How does a nanobody grip a surface where methionines and prolines lie among charged side chains and exposed backbone? This site on an N6-adenine methyltransferase from Spirotrichea poses that problem, spreading greasy and polar groups across helices and loops.

Target sequence: MIKQNNFIENSVSVGEGEDNNSIMPDNFRERRDLEQYFFTKNTIEHLLSSFTMAVPNPEDLEKKLCLICAPTLAKAFHERLGLKITILDIDERFKELPGFKYFDLQAPIPFENEFEYILFDPPFFYITLDQMSKAIQVVANGKKDIKLMMSFMIRDEAQVKQSFKMFNLERTQYQLEYATVKPNRWENYGLYANVDLPMIKRMKKKGGSKW

Starting nanobody: QVQLQESGGGLVQAGGSLRLSCAASGNTSSIVATGWYRQAPGKERELVASILSNGITDYADSVKGRFTISRDNAKNTVYLQMNSLKPEDTAVYYCAAFLGEVTDDGIYTFLGIRYWGQGTQVTVSS

Predicted structure:
Amino acid sequence: MIKQNNFIENSVSVGEGEDNNSIMPDNFRERRDLEQYFFTKNTIEHLLSSFTMAVPNPEDLEKKLCLICAPTLAKAFHERLGLKITILDIDERFKELPGFKYFDLQAPIPFENEFEYILFDPPFFYITLDQMSKAIQVVANGKKDIKLMMSFMIRDEAQVKQSFKMFNLERTQYQLEYATVKPNRWENYGLYANVDLPMIKRMKKKGGSKW
Amino acid sequence: QVQLQESGGGLVQAGGSLRLSCAASGNTSSIVATGWYRQAPGKERELVASILSNGITDYADSVKGRFTISRDNAKNTVYLQMNSLKPEDTAVYYCAAFLGEVTDDGIYTFLGIRYWGQGTQVTVSS
Repeated sequence: MIKQNNFIENSVSVGEGEDNNSIMPDNFRERRDLEQYFFTKNTIEHLLSSFTMAVPNPEDLEKKLCLICAPTLAKAFHERLGLKITILDIDERFKELPGFKYFDLQAPIPFENEFEYILFDPPFFYITLDQMSKAIQVVANGKKDIKLMMSFMIRDEAQVKQSFKMFNLERTQYQLEYATVKPNRWENYGLYANVDLPMIKRMKKKGGSKW
Repeated sequence: QVQLQESGGGLVQAGGSLRLSCAASGNTSSIVATGWYRQAPGKERELVASILSNGITDYADSVKGRFTISRDNAKNTVYLQMNSLKPEDTAVYYCAAFLGEVTDDGIYTFLGIRYWGQGTQVTVSS
């Protein structure tokens, strides 16, 4: 049985019929059962450039960066830069990506890794924030200084900060863009982080922000 | 195909200023971003400041308000103005150029090719 929160409008997660502004072919559909939403090409290039500038040695970037539920970014790293970035996802359509590792947020299995950065684009509704926080802690594998970036709905910011309190997340100024979400609704999503990257900065309290 | 030449390093007293230059030659039209990095002994190389071809700049928290990155397109040169220098700013400073394309929509496409300068030493005495 699929559980849904009847008080959360699907309008935040729906980019019905918008042009295919992702890197994927038109016939590669987002899986609704996974609440899968692909980034726009602009967001992909922004994230790719931010990480590449932050960790300019390619072998270091391959060791240090883990992508979770963001397979199109992993695809871009491979196709544009030749990098084999670890990508954790349950969607096995991406298993041909060289860094693909099957990973179930609801049944996380620990493994040895050297990650220093995690970028996490989770489902928003069918898996709880507490379950996702536990899964991220499994991937962190005991590292207390892991740098985490995570997308979520801004309306749920208080719940994000509570469930991920050990990660000390703050909202960044960066506006994520999803390919099948109408542009006037992108403002409903935030990128939360415990680290600053090139072109992605945590916001200060109101009145100090000049974004 | 791109060569970077840093200059402007040296010895300076705390509170002083230096201006670093990164002159690019070769196929410079493909440069979409330039960054200044620094590496102190025993530490990893860290990004200090960056500038995109569209002029957007970025700074590490440790240098914000003290350092300014700028570009002179006519000279193919990126500058790092370093004011109010502190002993902890002592490091070898490197510039790096990232090659790519910029679409009419402002999307940056990195090609995975990056070039480094040879580095210039900055030493800040107390």

Every structure and verdict here is a computed prediction, with no experiment behind it. Numbering runs sequentially along each chain, not by an antibody scheme. Edited residues are always the nanobody's, and the partners they touch are the target's.

Problem: R114N replaces a CDR3 arginine that lies against the target's Pro56 and Pro58 and hydrogen-bonds to the Pro56 backbone. Is the variant predicted to outperform the starting design at binding?

Solution: Yes, and it becomes the current lead. Asn114 only grazes Pro56, while the nanobody's Phe98 gains contact with that proline. This repacking may help, though the contacts do not clearly explain the gain.

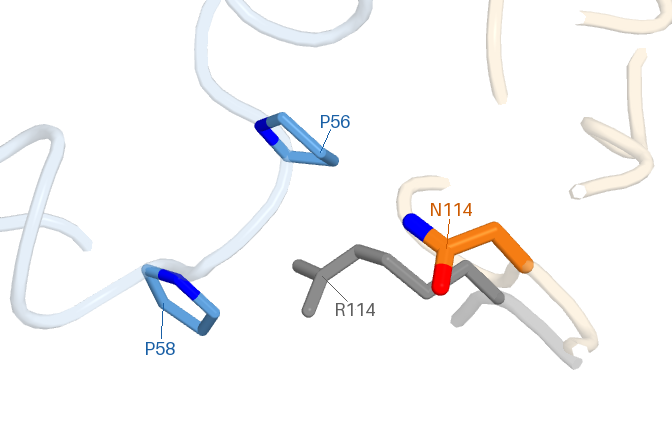
R114N beside Pro56 and Pro58, with the old side chain gray, the new one orange and target residues blue. Throughout, dashed lines are the polar contacts of just the one model drawn; the text counts only contacts that most of the models share.

Problem: In CDR2, Leu52 touches Met199, and Asp58 touches Pro198 and Lys201. Is predicted binding improved by L52I with D58S?

Solution: It appears not; little changes, and the lead stays. Ile52 reaches both Met53 and Met199, and Ser58 hydrogen-bonds to the Leu197 backbone. The exchange of contacts seems roughly even.

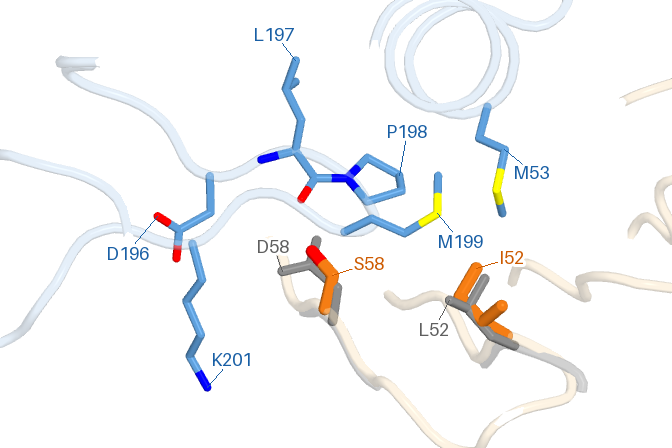
L52I and D58S near target Met53, Leu197, Pro198 and Met199.

Problem: D58N alters the same aspartate, while F98V removes a CDR3 ring resting on Met53 and Pro56. Is the pair a predicted gain, loss or neutral for binding?

Solution: A loss. Asn58 lies along Asp196, Leu197 and Pro198, and Val98 keeps Met53 but misses Pro56. Valine may be too small, but neither edit is tested alone.

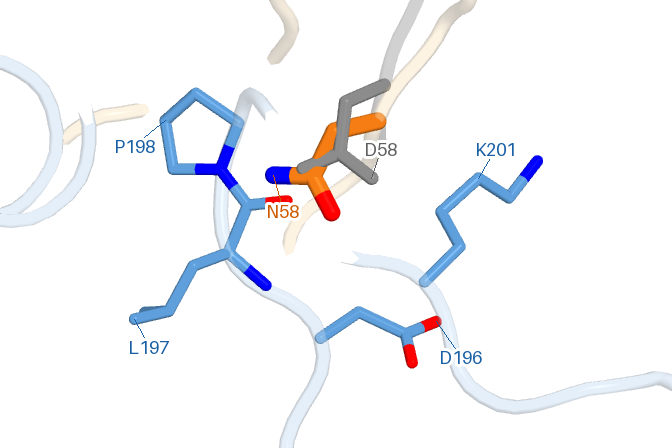
D58N with target Asp196, Leu197, Pro198 and Lys201.

Problem: F98H changes only that ring on Met53 and Pro56. Does this variant outperform the current lead in modelled binding?

Solution: No, it falls far behind. His98 retains only Met53. A smaller, more polar ring probably suits this greasy patch poorly.

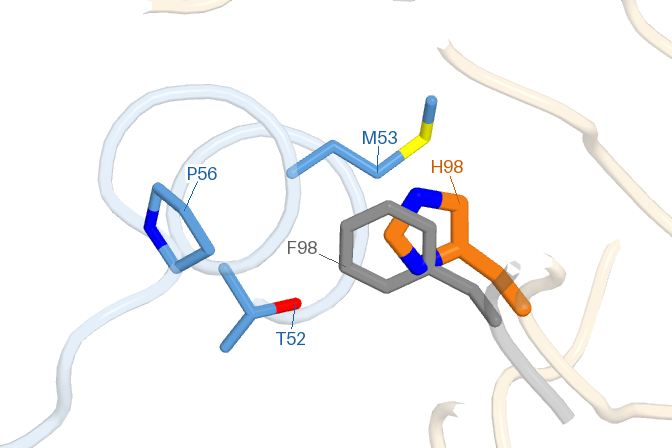
F98H with target Thr52, Met53 and Pro56.

Problem: In CDR3, Ile107 touches Asn42, and Ile113 has no lasting partner. Do I107V and I113K improve predicted binding?

Solution: It appears so, and both enter the current lead. Val107 still touches Asn42, and Lys113 has no lasting partner either. The contacts explain neither the gain nor which edit supplies it.

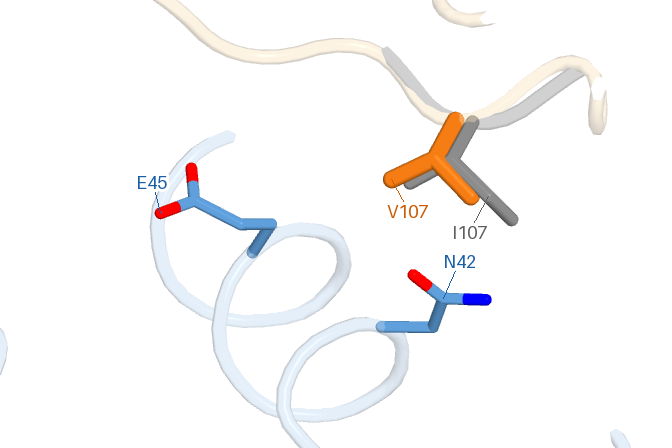
I107V beside target Asn42 and Glu45.

Problem: Y108F and F110R alter two CDR3 rings. Tyr108 touches Met199, Phe110 covers Ser49, Thr52 and Met53, and their backbones hydrogen-bond to Ser49 and Arg80, respectively. Gain, loss or neutral for predicted binding?

Solution: A large loss. Phe108 merely brushes the target, Arg110 only grazes Arg80, and distant contacts with Lys201 and Arg202 disappear. Putting a charge in place of the ring over Met53 is a plausible cause, although the edits cannot be separated.

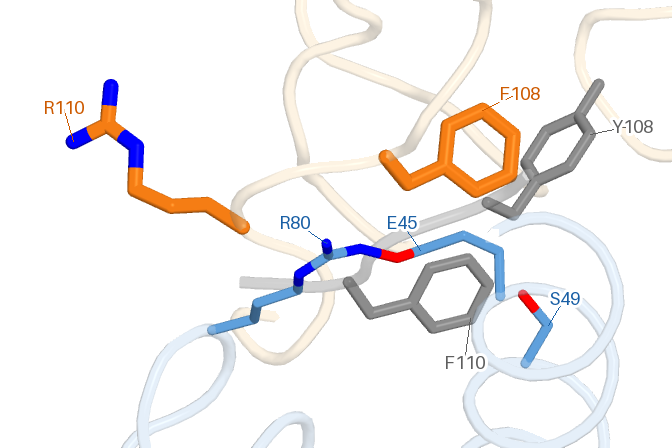
Y108F and F110R near target Glu45, Ser49 and Arg80, with the old binder overlaid on the new pose.

Problem: D58S, now alone, shortens the CDR2 side chain against Pro198 and Lys201. Is it expected to bind better than the current lead?

Solution: No, they perform alike, and the edit is dropped. Ser58 again bonds to the Leu197 backbone, suggesting that a negative charge here is dispensable.

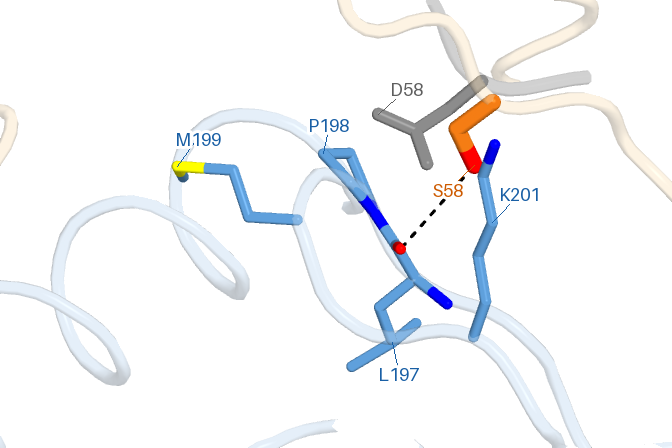
D58S with target Leu197, Pro198, Met199 and Lys201.

Problem: In CDR2, Ser50 skims Met53 and Pro198, while Asp58 meets Pro198 and Lys201. Is modelled binding improved by S50Y with D58R?

Solution: It appears not; it worsens sharply. Tyr50 contacts Met53, Pro198 and Trp211 and bonds to the Met199 backbone, but Arg58 sits near the positive Lys201, and salt bridges to Asp196 and Arg202 vanish. Repulsion, crowding or both may outweigh the added contacts.

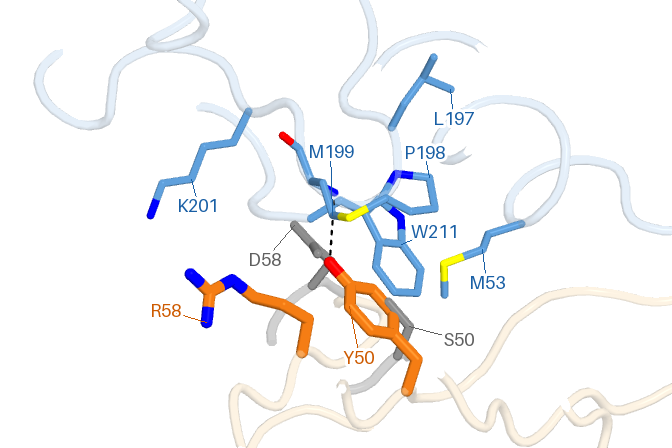
S50Y and D58R among target Met53, Pro198, Met199, Lys201 and Trp211.

Problem: A33L enlarges a CDR1 residue touching Met53, and L52F enlarges a CDR2 residue touching Met53 and Met199. How should we label predicted binding: gain, loss or neutral?

Solution: Loss, by a wide margin. Leu33 keeps Met53, Phe52 keeps only Met199, and CDR2 lets go of Pro198 and Lys201. The combined bulk probably props the surfaces apart.

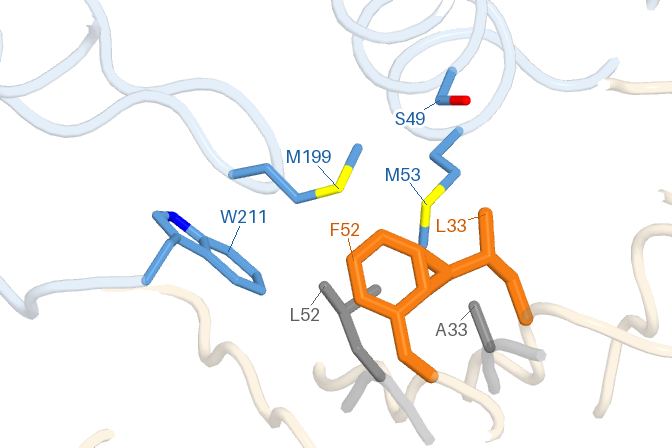
A33L and L52F near target Met53 and Met199.

Problem: T57I changes a CDR2 residue whose backbone bonds to Lys201, and F110W enlarges the ring over Ser49, Thr52 and Met53. Does the pair outperform the current lead in predicted binding?

Solution: No, it underperforms. Ile57 has no stable contact. Trp110 touches Ser49, Met53 and Leu81, and its backbone bonds to Glu45 instead of Arg80. The larger ring may reseat CDR3, though this step cannot apportion blame.

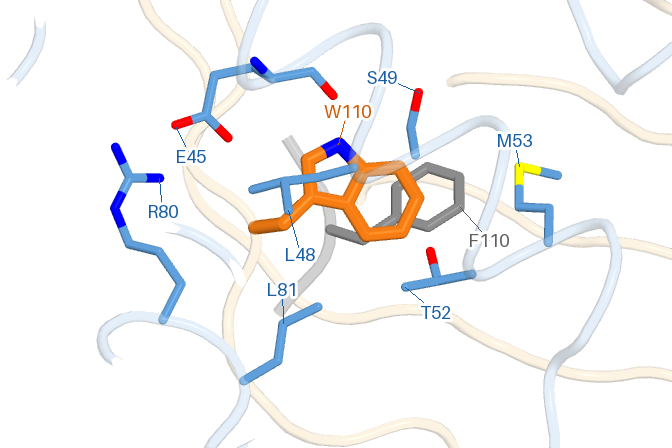
F110W among target Glu45, Ser49, Met53, Arg80 and Leu81.

Problem: Leu52 rests on Met53 and Met199, while Tyr108 touches Met199 and bonds through its backbone to Ser49. Do L52I and Y108L improve computed binding?

Solution: It appears not; it stays about level, and the lead stands. Both new residues preserve those contacts, so position 108 apparently can manage without a ring or hydroxyl.

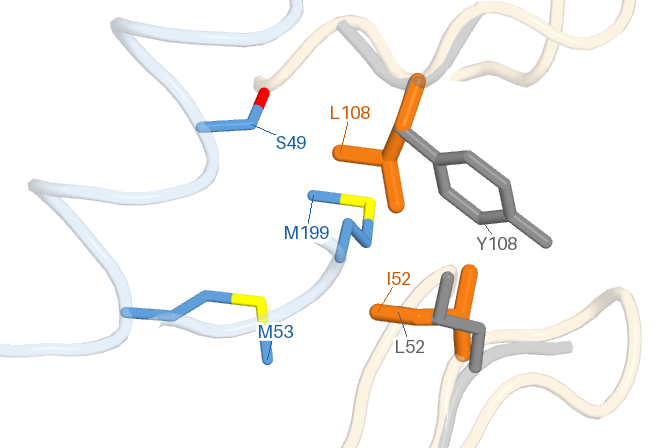
L52I and Y108L with target Ser49, Met53 and Met199.

Problem: I56W replaces a CDR2 residue with no regular partner, and T109N replaces a CDR3 residue lying against Glu45. Is the binding prediction gain, loss or neutral?

Solution: Loss. Trp56 reaches Met199 and Lys201, and Asn109 stays on Glu45. These contacts leave the decline unexplained; touching more of the target need not help.

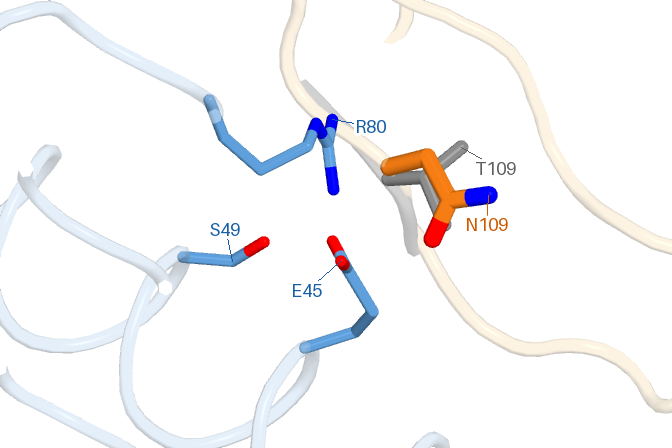
T109N near target Glu45, Ser49 and Arg80.

Problem: Y108W enlarges the residue that touches Met199 and bonds to Ser49. Is this variant predicted to bind better than the current lead?

Solution: No, it does worse. Trp108 loses the backbone bond and only skims Glu45, Ser49 and Met199. Since tyrosine and leucine both fit, the double ring is probably too bulky.

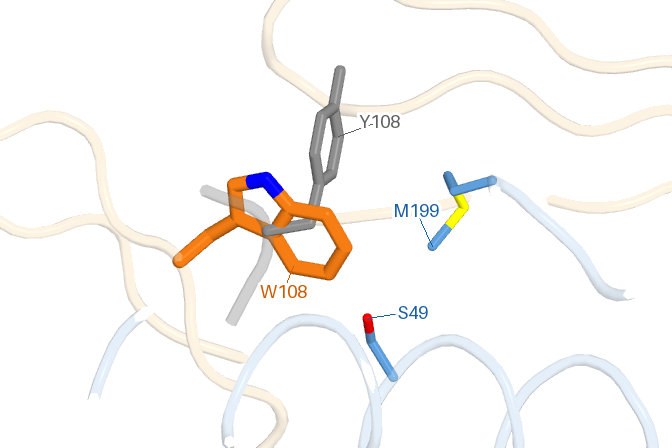
Y108W beside target Ser49 and Met199.

Problem: Y108V and F110G remove the rings lying on Met199 and on Ser49, Thr52 and Met53. Is predicted binding improved?

Solution: It appears not; it worsens greatly. The nanobody shifts, leaving Val108 just brushing Glu45 and Gly110 just brushing Arg80. Links to Asp196, Lys201 and Arg202 also break, suggesting that this stretch of CDR3 positions the whole binder.

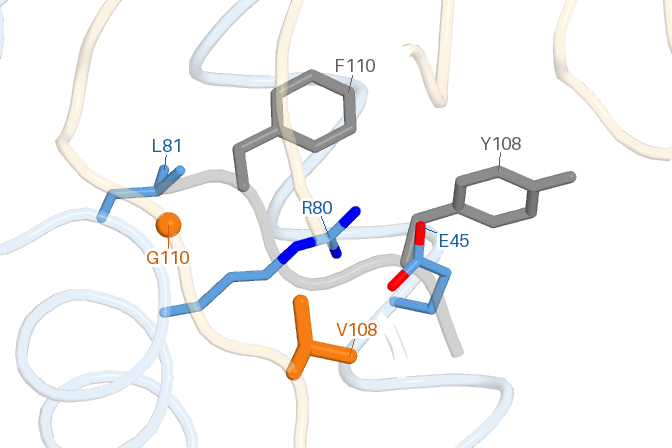
Y108V and F110G near target Glu45, Arg80 and Leu81, with the old binder overlaid on the new pose.

Problem: F98K puts lysine where the lead's ring meets Thr52, Met53 and Pro56. Gain, loss or neutral for modelled binding?

Solution: A heavy loss. Lys98 hydrogen-bonds to Thr52 and touches Met53 but loses Pro56. The bond probably cannot repay the cost of burying a charge. As with histidine and valine, the result fits a preference for a large nonpolar ring.

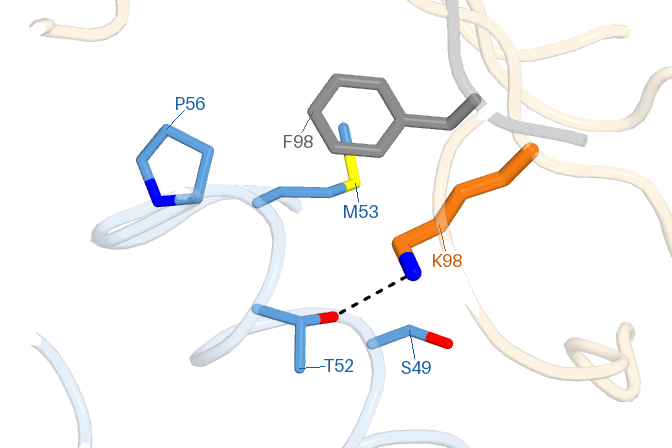
F98K with target Ser49, Thr52, Met53 and Pro56.

Problem: T109V swaps a hydroxyl for a methyl beside Glu45, and N114R restores arginine where asparagine grazes Pro56. Does the pair outperform the current lead in predicted binding?

Solution: Yes, and both edits are kept. Val109 stays on Glu45, joined by the nanobody's Val107. Arg114 lies against Thr52, Pro56 and Pro58 and now bonds to the backbones of Thr52 and Val55. Removing arginine helps in the first step, so it may sit better in this altered CDR3, or valine may supply the gain.

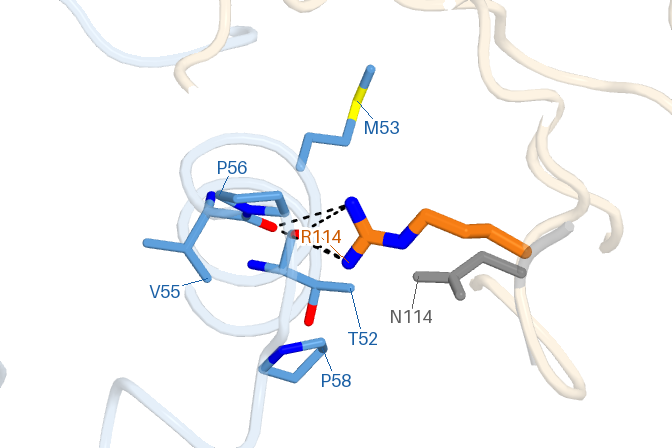
N114R with target Thr52, Val55, Pro56 and Pro58.

Problem: Y108R puts a charge on the residue that touches Met199 and bonds to Ser49. Is the binder predicted to improve?

Solution: It appears not; it fares far worse. Arg108 gives up both contacts and scarcely reaches Glu45. A charged group is presumably a poor partner for methionine.

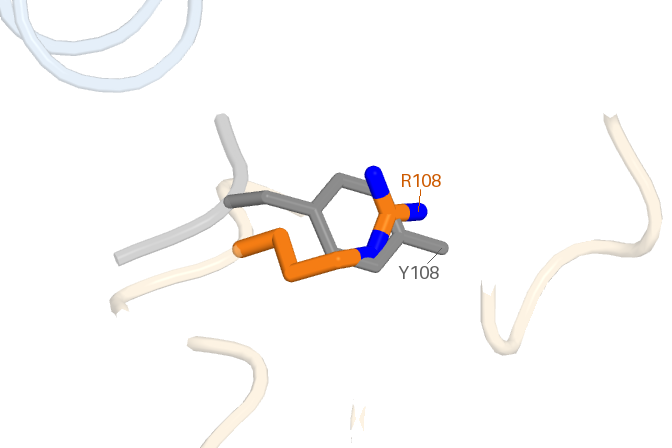
Y108R, with the old binder overlaid on the new pose.

Problem: T57I alone changes the CDR2 residue whose backbone bonds to Lys201. Is it a gain, a loss or neutral for predicted binding?

Solution: Neutral, so threonine stays. Ile57 keeps the bond, which needs no side-chain atoms. This points toward F110W in the earlier paired loss, although the lead has since changed.

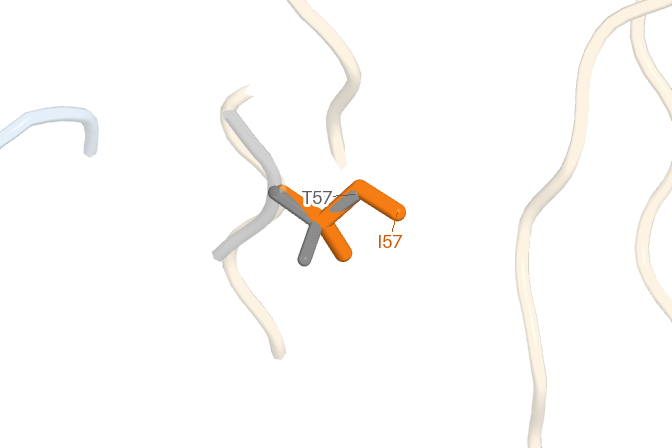
Close-up of T57I.

The best design overall comes from the T109V and N114R step, and its predicted binding is far better than the start's, with a confidently modelled interface. It carries I107V, T109V and I113K, with position 114 back at its original arginine.

Final nanobody: QVQLQESGGGLVQAGGSLRLSCAASGNTSSIVATGWYRQAPGKERELVASILSNGITDYADSVKGRFTISRDNAKNTVYLQMNSLKPEDTAVYYCAAFLGEVTDDGVYVFLGKRYWGQGTQVTVSS

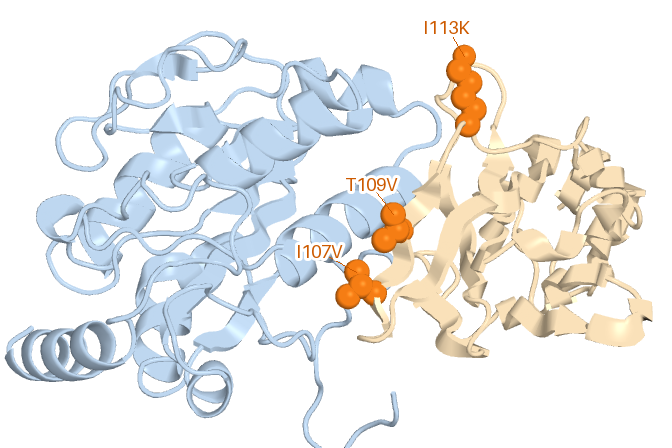
The final complex, with the target pale blue, the binder pale orange and side chains that differ from the start as orange spheres.

What, then, does this target want? The predictions favor well-fitted nonpolar cover for its Met53 and Met199: phenylalanine at nanobody positions 98 and 110, tyrosine or leucine at 108, leucine or isoleucine at 52, and a small Ala33. The favored design also sets valines at 107 and 109 against the target's Glu45, and its Arg114 bonds to exposed target backbone, though that arginine's value seems to depend on context.

Around this core, the nanobody's Tyr37 and Trp116 rest on Pro56, while its Glu44, Asp61 and Lys64 form salt bridges with the target's Lys64, Arg202 and Asp196, respectively; no edit tests these framework residues. Nanobody position 57 tolerates isoleucine, and 58 tolerates serine. The predictions disfavor polar side chains at 98 and tryptophan or arginine at 108. On the weaker evidence of paired edits, they also discourage replacing Phe110, adding bulk at 33, 50, 52 or 56, and placing arginine at 58 beside the target's Lys201.